Target, a DUF695 domain-containing protein from Dyadobacter (possibly one domain of it): MQQYEAYPFVLNEGKTHYHFQSIGKRGVFEKAIEFSPLNDNVYNLALLDFNPETGEYSDDTITDNGDMREVLATVLKIALHFLAQNPYQTVFIQGNSDSRTRLYQIALGKLFPDVQVFLLIKGYRNGQWSDFEPNGSFESFLIGRKLLD

Starting design, a 79-residue minibinder: FNEYMTVDELVDKAHEATRENDPDKFLEALFYLLIKKLEKPPTPEEREKLRKLRDFASKSPNPRIRRIAKEYLKKILSP

Folding the sequences together gives this model.
Amino acid sequence: MQQYEAYPFVLNEGKTHYHFQSIGKRGVFEKAIEFSPLNDNVYNLALLDFNPETGEYSDDTITDNGDMREVLATVLKIALHFLAQNPYQTVFIQGNSDSRTRLYQIALGKLFPDVQVFLLIKGYRNGQWSDFEPNGSFESFLIGRKLLD
Amino acid sequence: FNEYMTVDELVDKAHEATRENDPDKFLEALFYLLIKKLEKPPTPEEREKLRKLRDFASKSPNPRIRRIAKEYLKKILSP
């Protein structure tokens, strides 16, 4: 992960929201990572953008600030921080598009050699969850910690 | 444990966990050390402290601590 530096981020009260700024060719965009429960043990990770015209965060904005690799590195670092604070939870990640999901696949593949001993990573494809493959083509991901017996 | 702890503080916590025979606390310290490594490569001084931690934990009477030291510190110490 050292190839792309993550942006600094701030954790909000409630410990389920993280904020950071994307700084690139189109200026500064406020971004947030929201963890929301899907069930007792799984949280959805959503990458959100602040819209200054509405005053609201949304997950359907495309900013194209030329820094998506840095943004996704930041998302994955935030996911690791969430798992450090929540060792029994699992994080679900899916891009808002096929291309963003493919970028998550690539980013996870780069991280995998360093973290595979610490994490359980699954990919979803064709109705099934299986072990993450760095060069695979998954539709969504689950990331959790390996726990001691 | 929190994100503001330094590598030195986390190594100290890992030594403490080993002395206390607490493999869960040991693993927690190592997970935060992984996060630190991913942010910035350890300095030569920090690498030496991590090697000393590995050697210390490898001699623990607790088989879970010995296994964690062998497997997890190997990845933290890798280039």
């Amino acid at each position: 992960m050292q190839q792309y530096e993550a942006y600094p981020f701030v954790l909000n009260e409630g410990k389920t929201h993280y904020h950071f700024q994307s700084i690139g060719k189109r200026g500064v965009f406020e971004k947030a990572i929201e963890f929301s429960p899907l069930n007792d043990n799984v949280y959805n990770l959503a990458l959100l953008d602040f819209n200054p015209e509405t005053g609201e965060y949304s997950d359907d904005t495309i900013t194209d600030n030329g820094d998506m690799r840095e943004v996704l590195a930041t998302v994955l670092k935030i996911a690791l921080h969430f798992l450090a604070q929540n060792p029994y939870q699992t994080v679900f990640i899916q891009g808002n598009s096929d291309s963003r999901t493919r970028l998550y696949q690539i980013a996870l593949g780069k991280l995998f050699p360093d973290v595979q001993v610490f994490l359980l990573i699954k990919g979803y494809r064709n109705g099934q969850w299986s072990d993450f493959e760095p060069n695979g083509s998954f539709e969504s991901f689950l990331i959790g910690r390996k726990l001691l017996d | 444990f929190n994100e503001y702890m330094t590598v030195d503080e986390l190594v100290d916590k890992a030594h403490e966990a080993t002395r206390e025979n607490d493999p869960d606390k040991f693993l927690e310290a190592l997970f935060y050390l992984l996060i630190k490594k991913l942010e910035k490569p350890p300095t030569p001084e920090e690498r030496e402290k991590l090697r000393k931690l590995r050697d210390f934990a490898s001699k623990s009477p607790n088989p879970r601590i010995r296994r964690i030291a062998k497997e997890y510190l190997k990845k933290i110490l890798s280039p």

The site has a hydrophobic middle, including target L80, L83, A84, F118 and L119, bordered by charged K77, D114 and R145 and a loop carrying L148. The binder's second helix lays F31, L34, I35 and L38 across it, while its fourth helix meets target V117, F118 and L148. Every structure and binding outcome here is computed, and none has been measured.

## Variant 1

Should F1->N/L34->T go into the affinity-maturation round? It is optional; predicted binding seems unaffected.

Binder position 1, in a loop, holds no steady contact either way. On the second helix, T34 still touches target F118 as leucine does, suggesting that a smaller side chain can serve here. The starting design remains the running best.

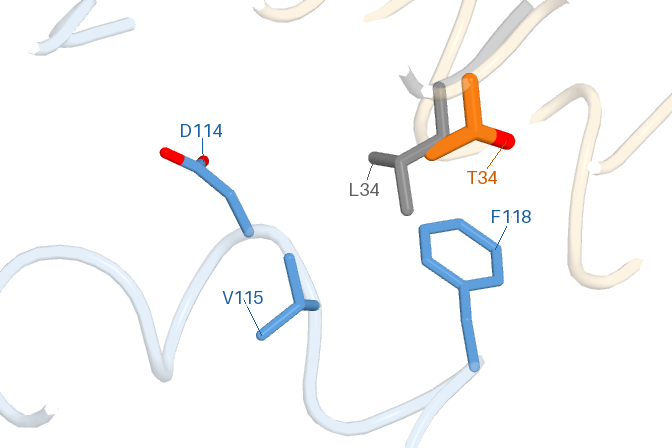
Binder L34->T, with the old side chain in gray, the new in orange, and target D114, V115 and F118 in blue. These views use one predicted model apiece and draw its polar contacts as dashes; only those that persist from model to model count as bonds in the text.

## Variant 2

Is F31->L/E39->T/R64->Y/Y72->E likely to gain or lose affinity? It is predicted to lose a great deal.

In the running best, binder F31 nestles among target L83, A84, F118, L119 and R145. Binder E39 pairs with target K77, R64 lies against target L148, and Y72 covers target V117 and F118. Losing two rings from a hydrophobic surface is a plausible cause, but the variant has no reliably modelled complex in which to check.

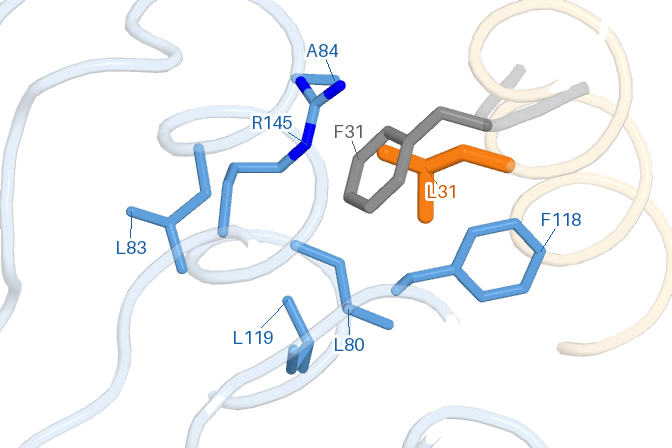
Binder F31->L among target L80, L83, A84, F118, L119 and R145.

## Variant 3

Is the L27->E/F31->E/L34->M/P41->L version a better binder than the running best? No, it is predicted to be far poorer.

Binder L27, F31 and L34 ordinarily meet target L148, the hydrophobic middle and F118 respectively, while loop residue P41 has no steady partner. The variant finds no convincing placement. Burying a carboxylate at position 31 should be costly, although the other substitutions may contribute.

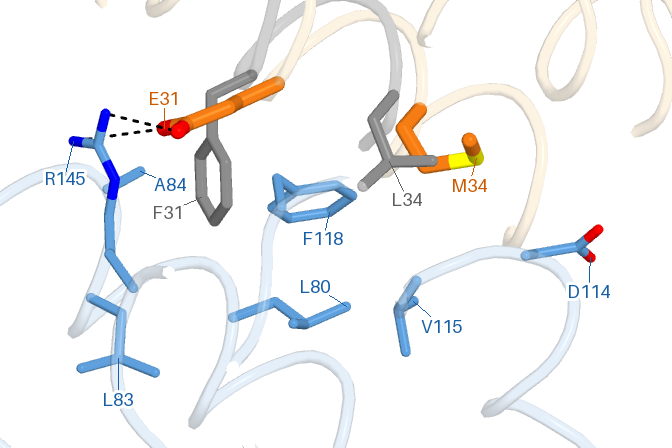
Binder F31->E/L34->M near target L83, A84, D114, F118 and R145.

## Variant 4

True or false: E28->K/L38->Y/E71->Y/Y72->F would boost affinity? False; predicted affinity falls sharply.

The new complex is too uncertain to read, so only the old contacts offer clues. Binder K28 replaces the salt bridge to target R145 with a like charge, and Y38 may be too bulky for leucine's place beside target L111 and D114. Binder F72 lacks the hydroxyl that bonds to the backbone of target V117, a residue the original E71 only grazes.

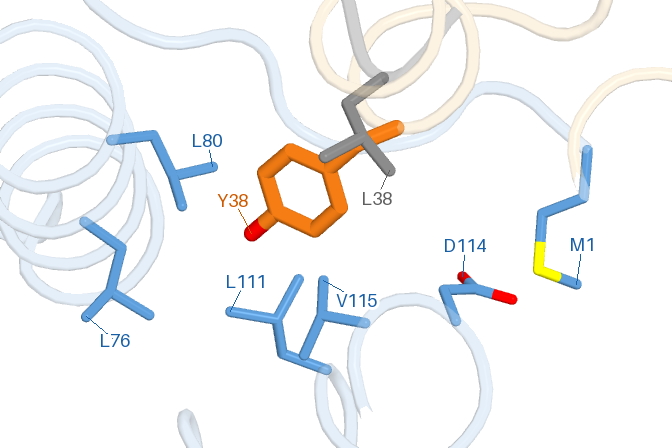
Binder L38->Y beside target L80, L111, D114 and V115.

## Variant 5

Is N2->H/F31->L/K37->Y/E71->K tolerated without loss of affinity? No, much of the predicted affinity is lost.

Binder L31 keeps target A84, F118 and R145 but no longer reaches L83 or L119, and binder Y37 gives up the salt bridge to target D114. Binder K71 gains contact with target V117, while position 2 stays unengaged. An underfilled hydrophobic patch and the missing charge pair could both matter.

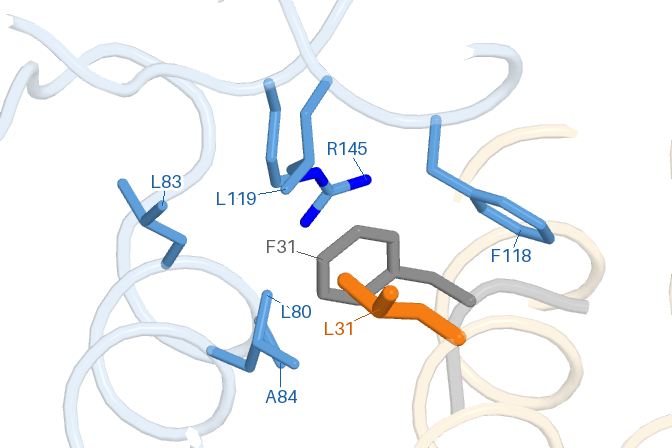
Binder F31->L facing target L83, A84, F118, L119 and R145.

## Variant 6

Imagine a binder that differs from the running best only by E3->I/L34->A. How would its affinity compare? It is predicted to be higher, and this becomes the running best.

Binder loop residue I3 rests on target H81 as glutamate does, perhaps offering the ring a better nonpolar surface. Binder A34 still touches target F118. Elsewhere, binder R64 gains a hydrogen bond to the backbone of target L147, while binder Y72 loses its bond to target V117. Neither substitution can take the credit alone.

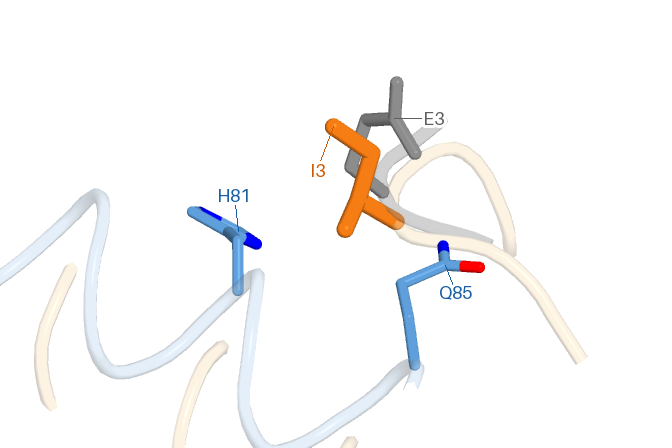
Binder E3->I next to target H81 and Q85.

## Variant 7

Should F1->L/L27->E/E28->T/K75->V go into the affinity-maturation round? Yes; it improves predicted binding, and all four substitutions are carried forward.

The backbone of binder L1 now hydrogen-bonds to target Q85. On the second helix, E27 keeps contact with target L147 and adds a bond to the backbone of L148, which a leucine side chain cannot make. Binder T28 holds target R145 by a hydrogen bond instead of a salt bridge. On the fourth helix, V75 gives up most of lysine's contacts but still touches target D114. The new polar bonds may outweigh these losses.

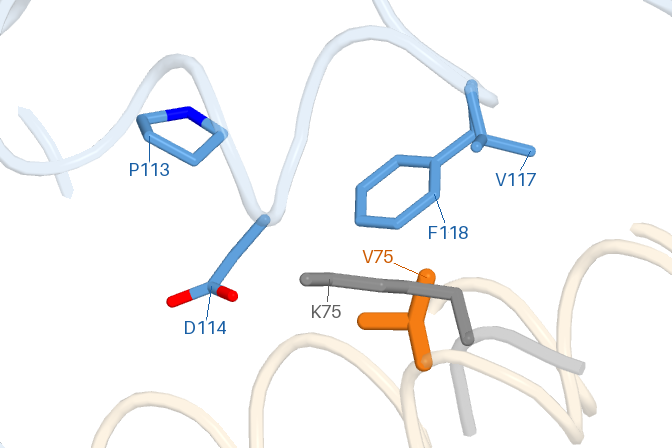
Binder K75->V near target P113, D114, V117 and F118.

## Variant 8

Would L1->F/D24->N/K37->L/R64->E gain or lose affinity? It is expected to lose heavily.

Binder R64 bonds to the backbone of target L148 and lies against D149, whereas E64 scarcely reaches either, possibly repelled by the aspartate. Binder N24 now meets target L148, but E27 leaves that loop for target R145. Binder F1 loses the bond to target Q85, and position 37 has no steady contact before or after. A disrupted hold on the target loop may explain the loss.

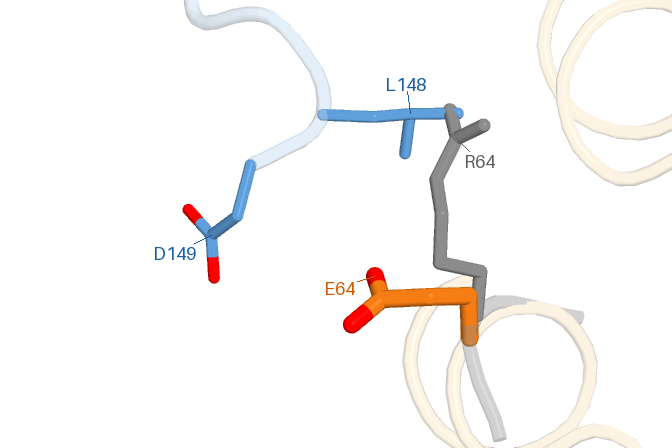
Binder R64->E beside target L148 and D149.

## Variant 9

Does I3->F/L38->A make a better binder than the running best? No, it is predicted to be poorer.

Binder F3 touches target F9 and H81 just as isoleucine does. Binder A38, however, falls short of target L111, D114 and V115, all of which leucine reaches. That lost packing is the more visible explanation, though neither substitution is tested alone.

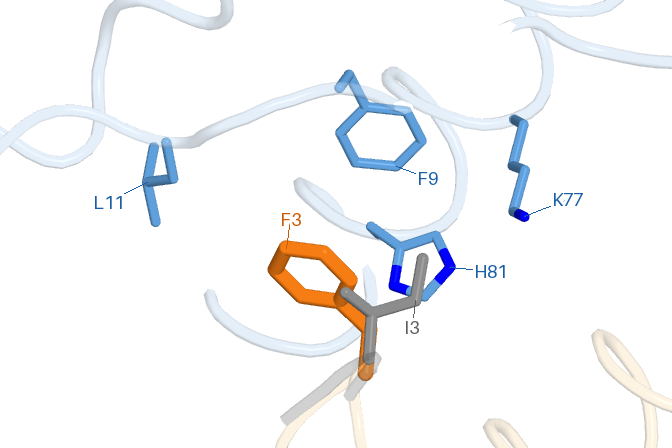
Binder I3->F near target F9, L11, K77 and H81.

## Variant 10

True or false: E39->S would boost affinity? False; computed affinity stays about level, and the running best keeps E39.

On the binder's second helix, serine replaces the salt bridge to target K77 with a hydrogen bond. A polar partner seems to be enough for this lysine, even without a negative charge.

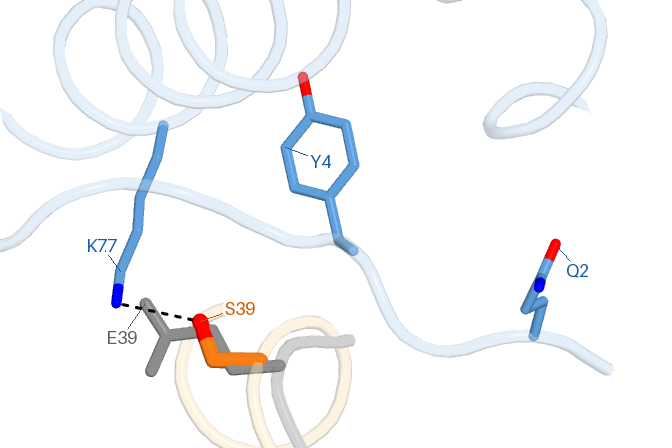
Binder E39->S with target Q2, Y4 and K77.

## Variant 11

Is K37->L/R67->P tolerated without loss of affinity? No, the predicted loss is large.

Binder R67 leans on target L148, which P67 only brushes. Proline also lacks a backbone NH and may distort the fourth helix. Binder position 37 has no steady target contact in either form, but K37->L also appears in variant 8 and cannot be ruled out.

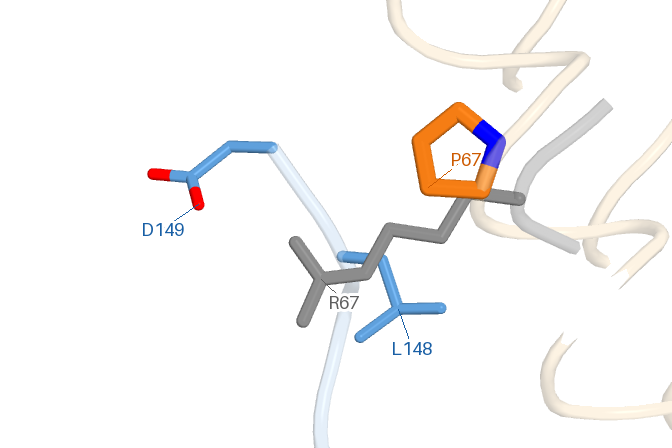
Binder R67->P beside target L148 and D149.

## Variant 12

Suppose the running best changes only by F31->L/I35->L/E39->D/V75->P. How would its affinity compare? It is modelled as far lower.

Binder L31 loses target L80, L83 and L119, echoing variant 5. Binder L35 still meets target L80 and adds H81, and D39 keeps the salt bridge to target K77. Binder P75 hardly reaches target D114 and may strain the fourth helix. Positions 31 and 75 are therefore the likelier suspects.

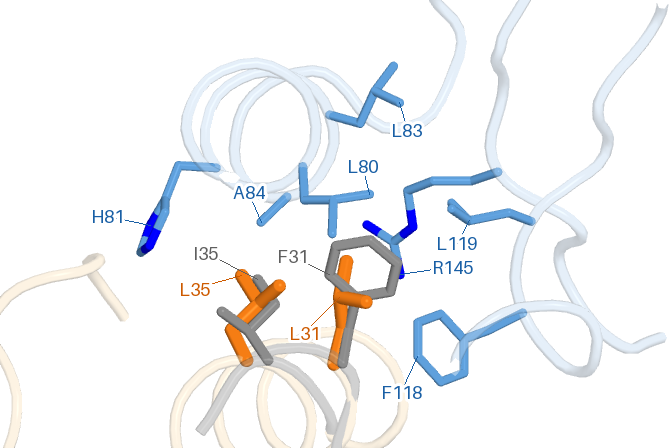
Binder F31->L/I35->L against target L80, H81, L83, A84, F118 and L119.

## Variant 13

Should A34->L go into the affinity-maturation round? Yes; it boosts predicted binding and joins the running best.

Both side chains touch target F118, but leucine probably covers the ring more fully. Binder E71 and V75 also come into contact with that ring, while F31 loses it. This isolated reversal suggests that variant 6 improves despite its alanine, although the surrounding sequence has since changed.

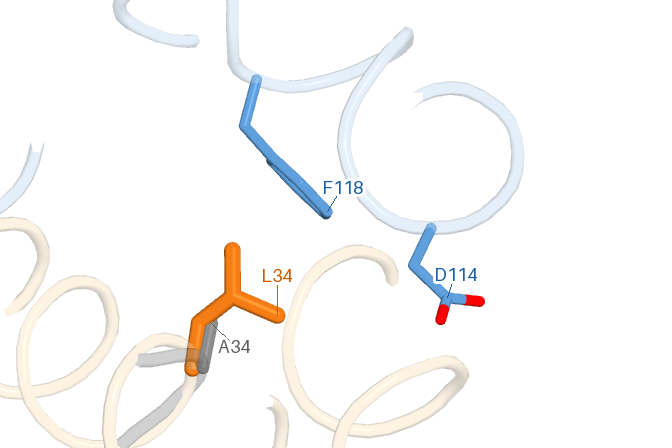
Binder A34->L with target D114 and F118.

## Variant 14

Is E39->L/E71->Q likely to gain or lose affinity? The prediction is a loss.

Binder L39 still lies against target K77 but offers neither glutamate's salt bridge nor serine's hydrogen bond. On the fourth helix, Q71 keeps target F118 and L148 and adds V117. Depriving the lysine of a polar partner is a reasonable explanation, though removing the charge at position 71 may also count.

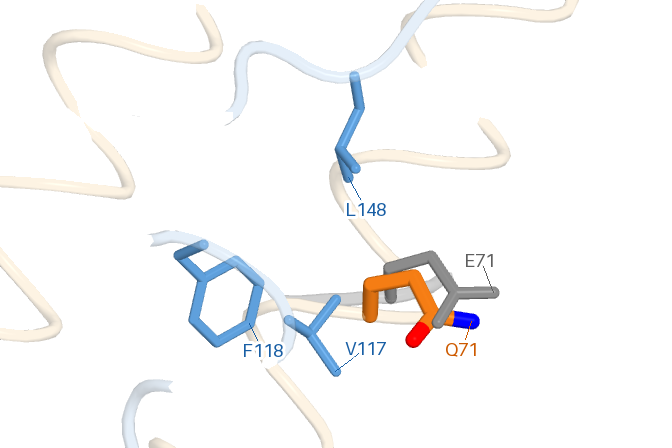
Binder E71->Q near target V117, F118 and L148.

## Variant 15

Is the E27->D version a better binder than the running best? No, they are predicted to be on par, and E27 stays.

The shorter binder D27 lets go of target L147 and the L148 backbone and forms a salt bridge with target R145, which also gains a hydrogen bond from binder Y72. One set of interactions appears to compensate for the other.

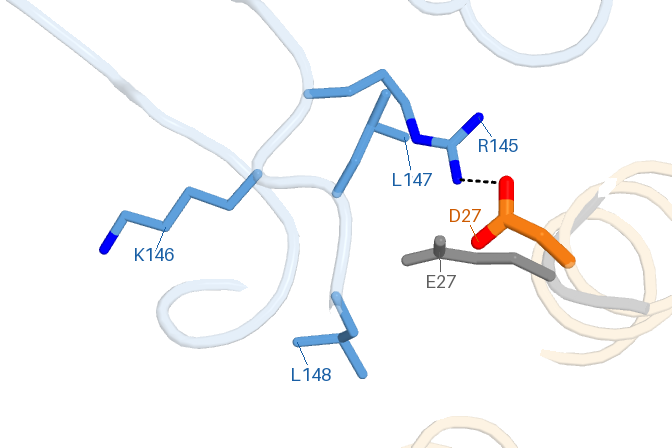
Binder E27->D beside target R145, K146, L147 and L148.

## Variant 16

True or false: N2->L/Y4->R/Y32->F/Y72->W would boost affinity? False; predicted affinity drops steeply.

In the running best, binder N2 only skims target Q85, and binder Y4 bonds to the backbone of target L11. Binder Y32 rests on target H81 and A84, and Y72 on target F118 and L148. Tryptophan may be too large there, or the L11 bond may be lost, but without a trustworthy complex the cause stays open.

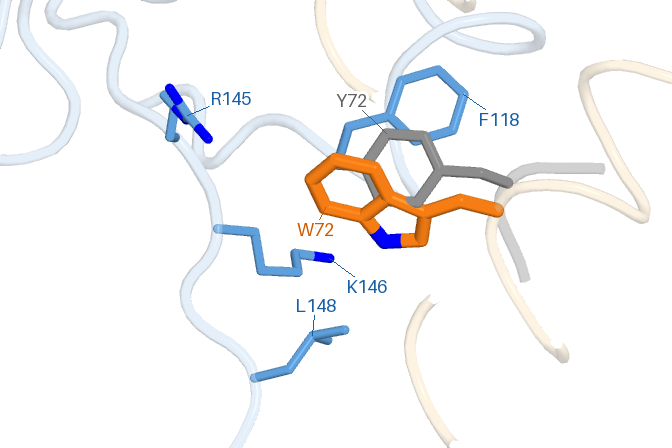
Binder Y72->W near target F118, R145, K146 and L148.

## The resulting design

The best design overall is variant 13: LNIYMTVDELVDKAHEATRENDPDKFETALFYLLIKKLEKPPTPEEREKLRKLRDFASKSPNPRIRRIAKEYLKVILSP

It carries F1->L/E3->I/L27->E/E28->T/K75->V. Its predicted binding is far better than that of the start, and its interface is modelled with confidence.

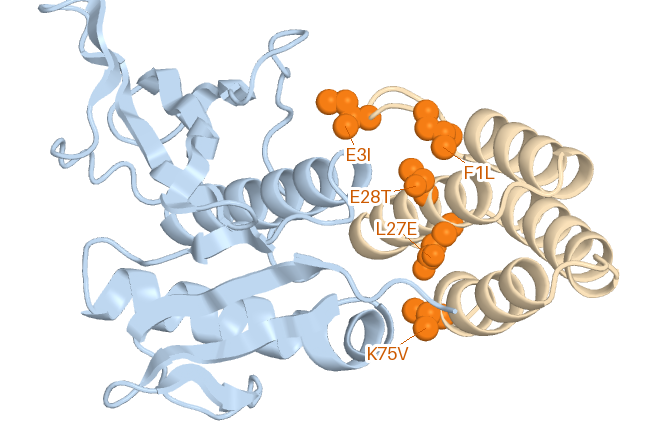
The whole final complex, with the target in pale blue, the binder in pale orange and side chains that differ from the start as orange spheres.

## What this target wants

The predictions favor a hydrophobic stripe on the binder's second helix: phenylalanine at 31 reaching target L83 and L119, leucine at 34 on F118, isoleucine at 35 on L80 and H81, and leucine at 38 on L111 and D114. Of these, only leucine over alanine at 34 is shown in isolation. The binder's opening loop extends the interface, with I3 on target F9 and H81 and Y4 bonding to the target L11 backbone.

At the edges, the predictions favor polar partners: glutamate or serine at binder 39 for target K77, and either acid at 27 for the target stretch from R145 to L148. They also favor an intact fourth helix, with R64, R67 and I68 around target L148, and E71, Y72 and V75 against target F118.

The substitutions to avoid, all seen in combinations with poorer predicted binding, are a smaller or charged residue at binder 31, alanine or tyrosine at 38, leucine at 39, replacements for R64 or Y72, and proline in the fourth helix.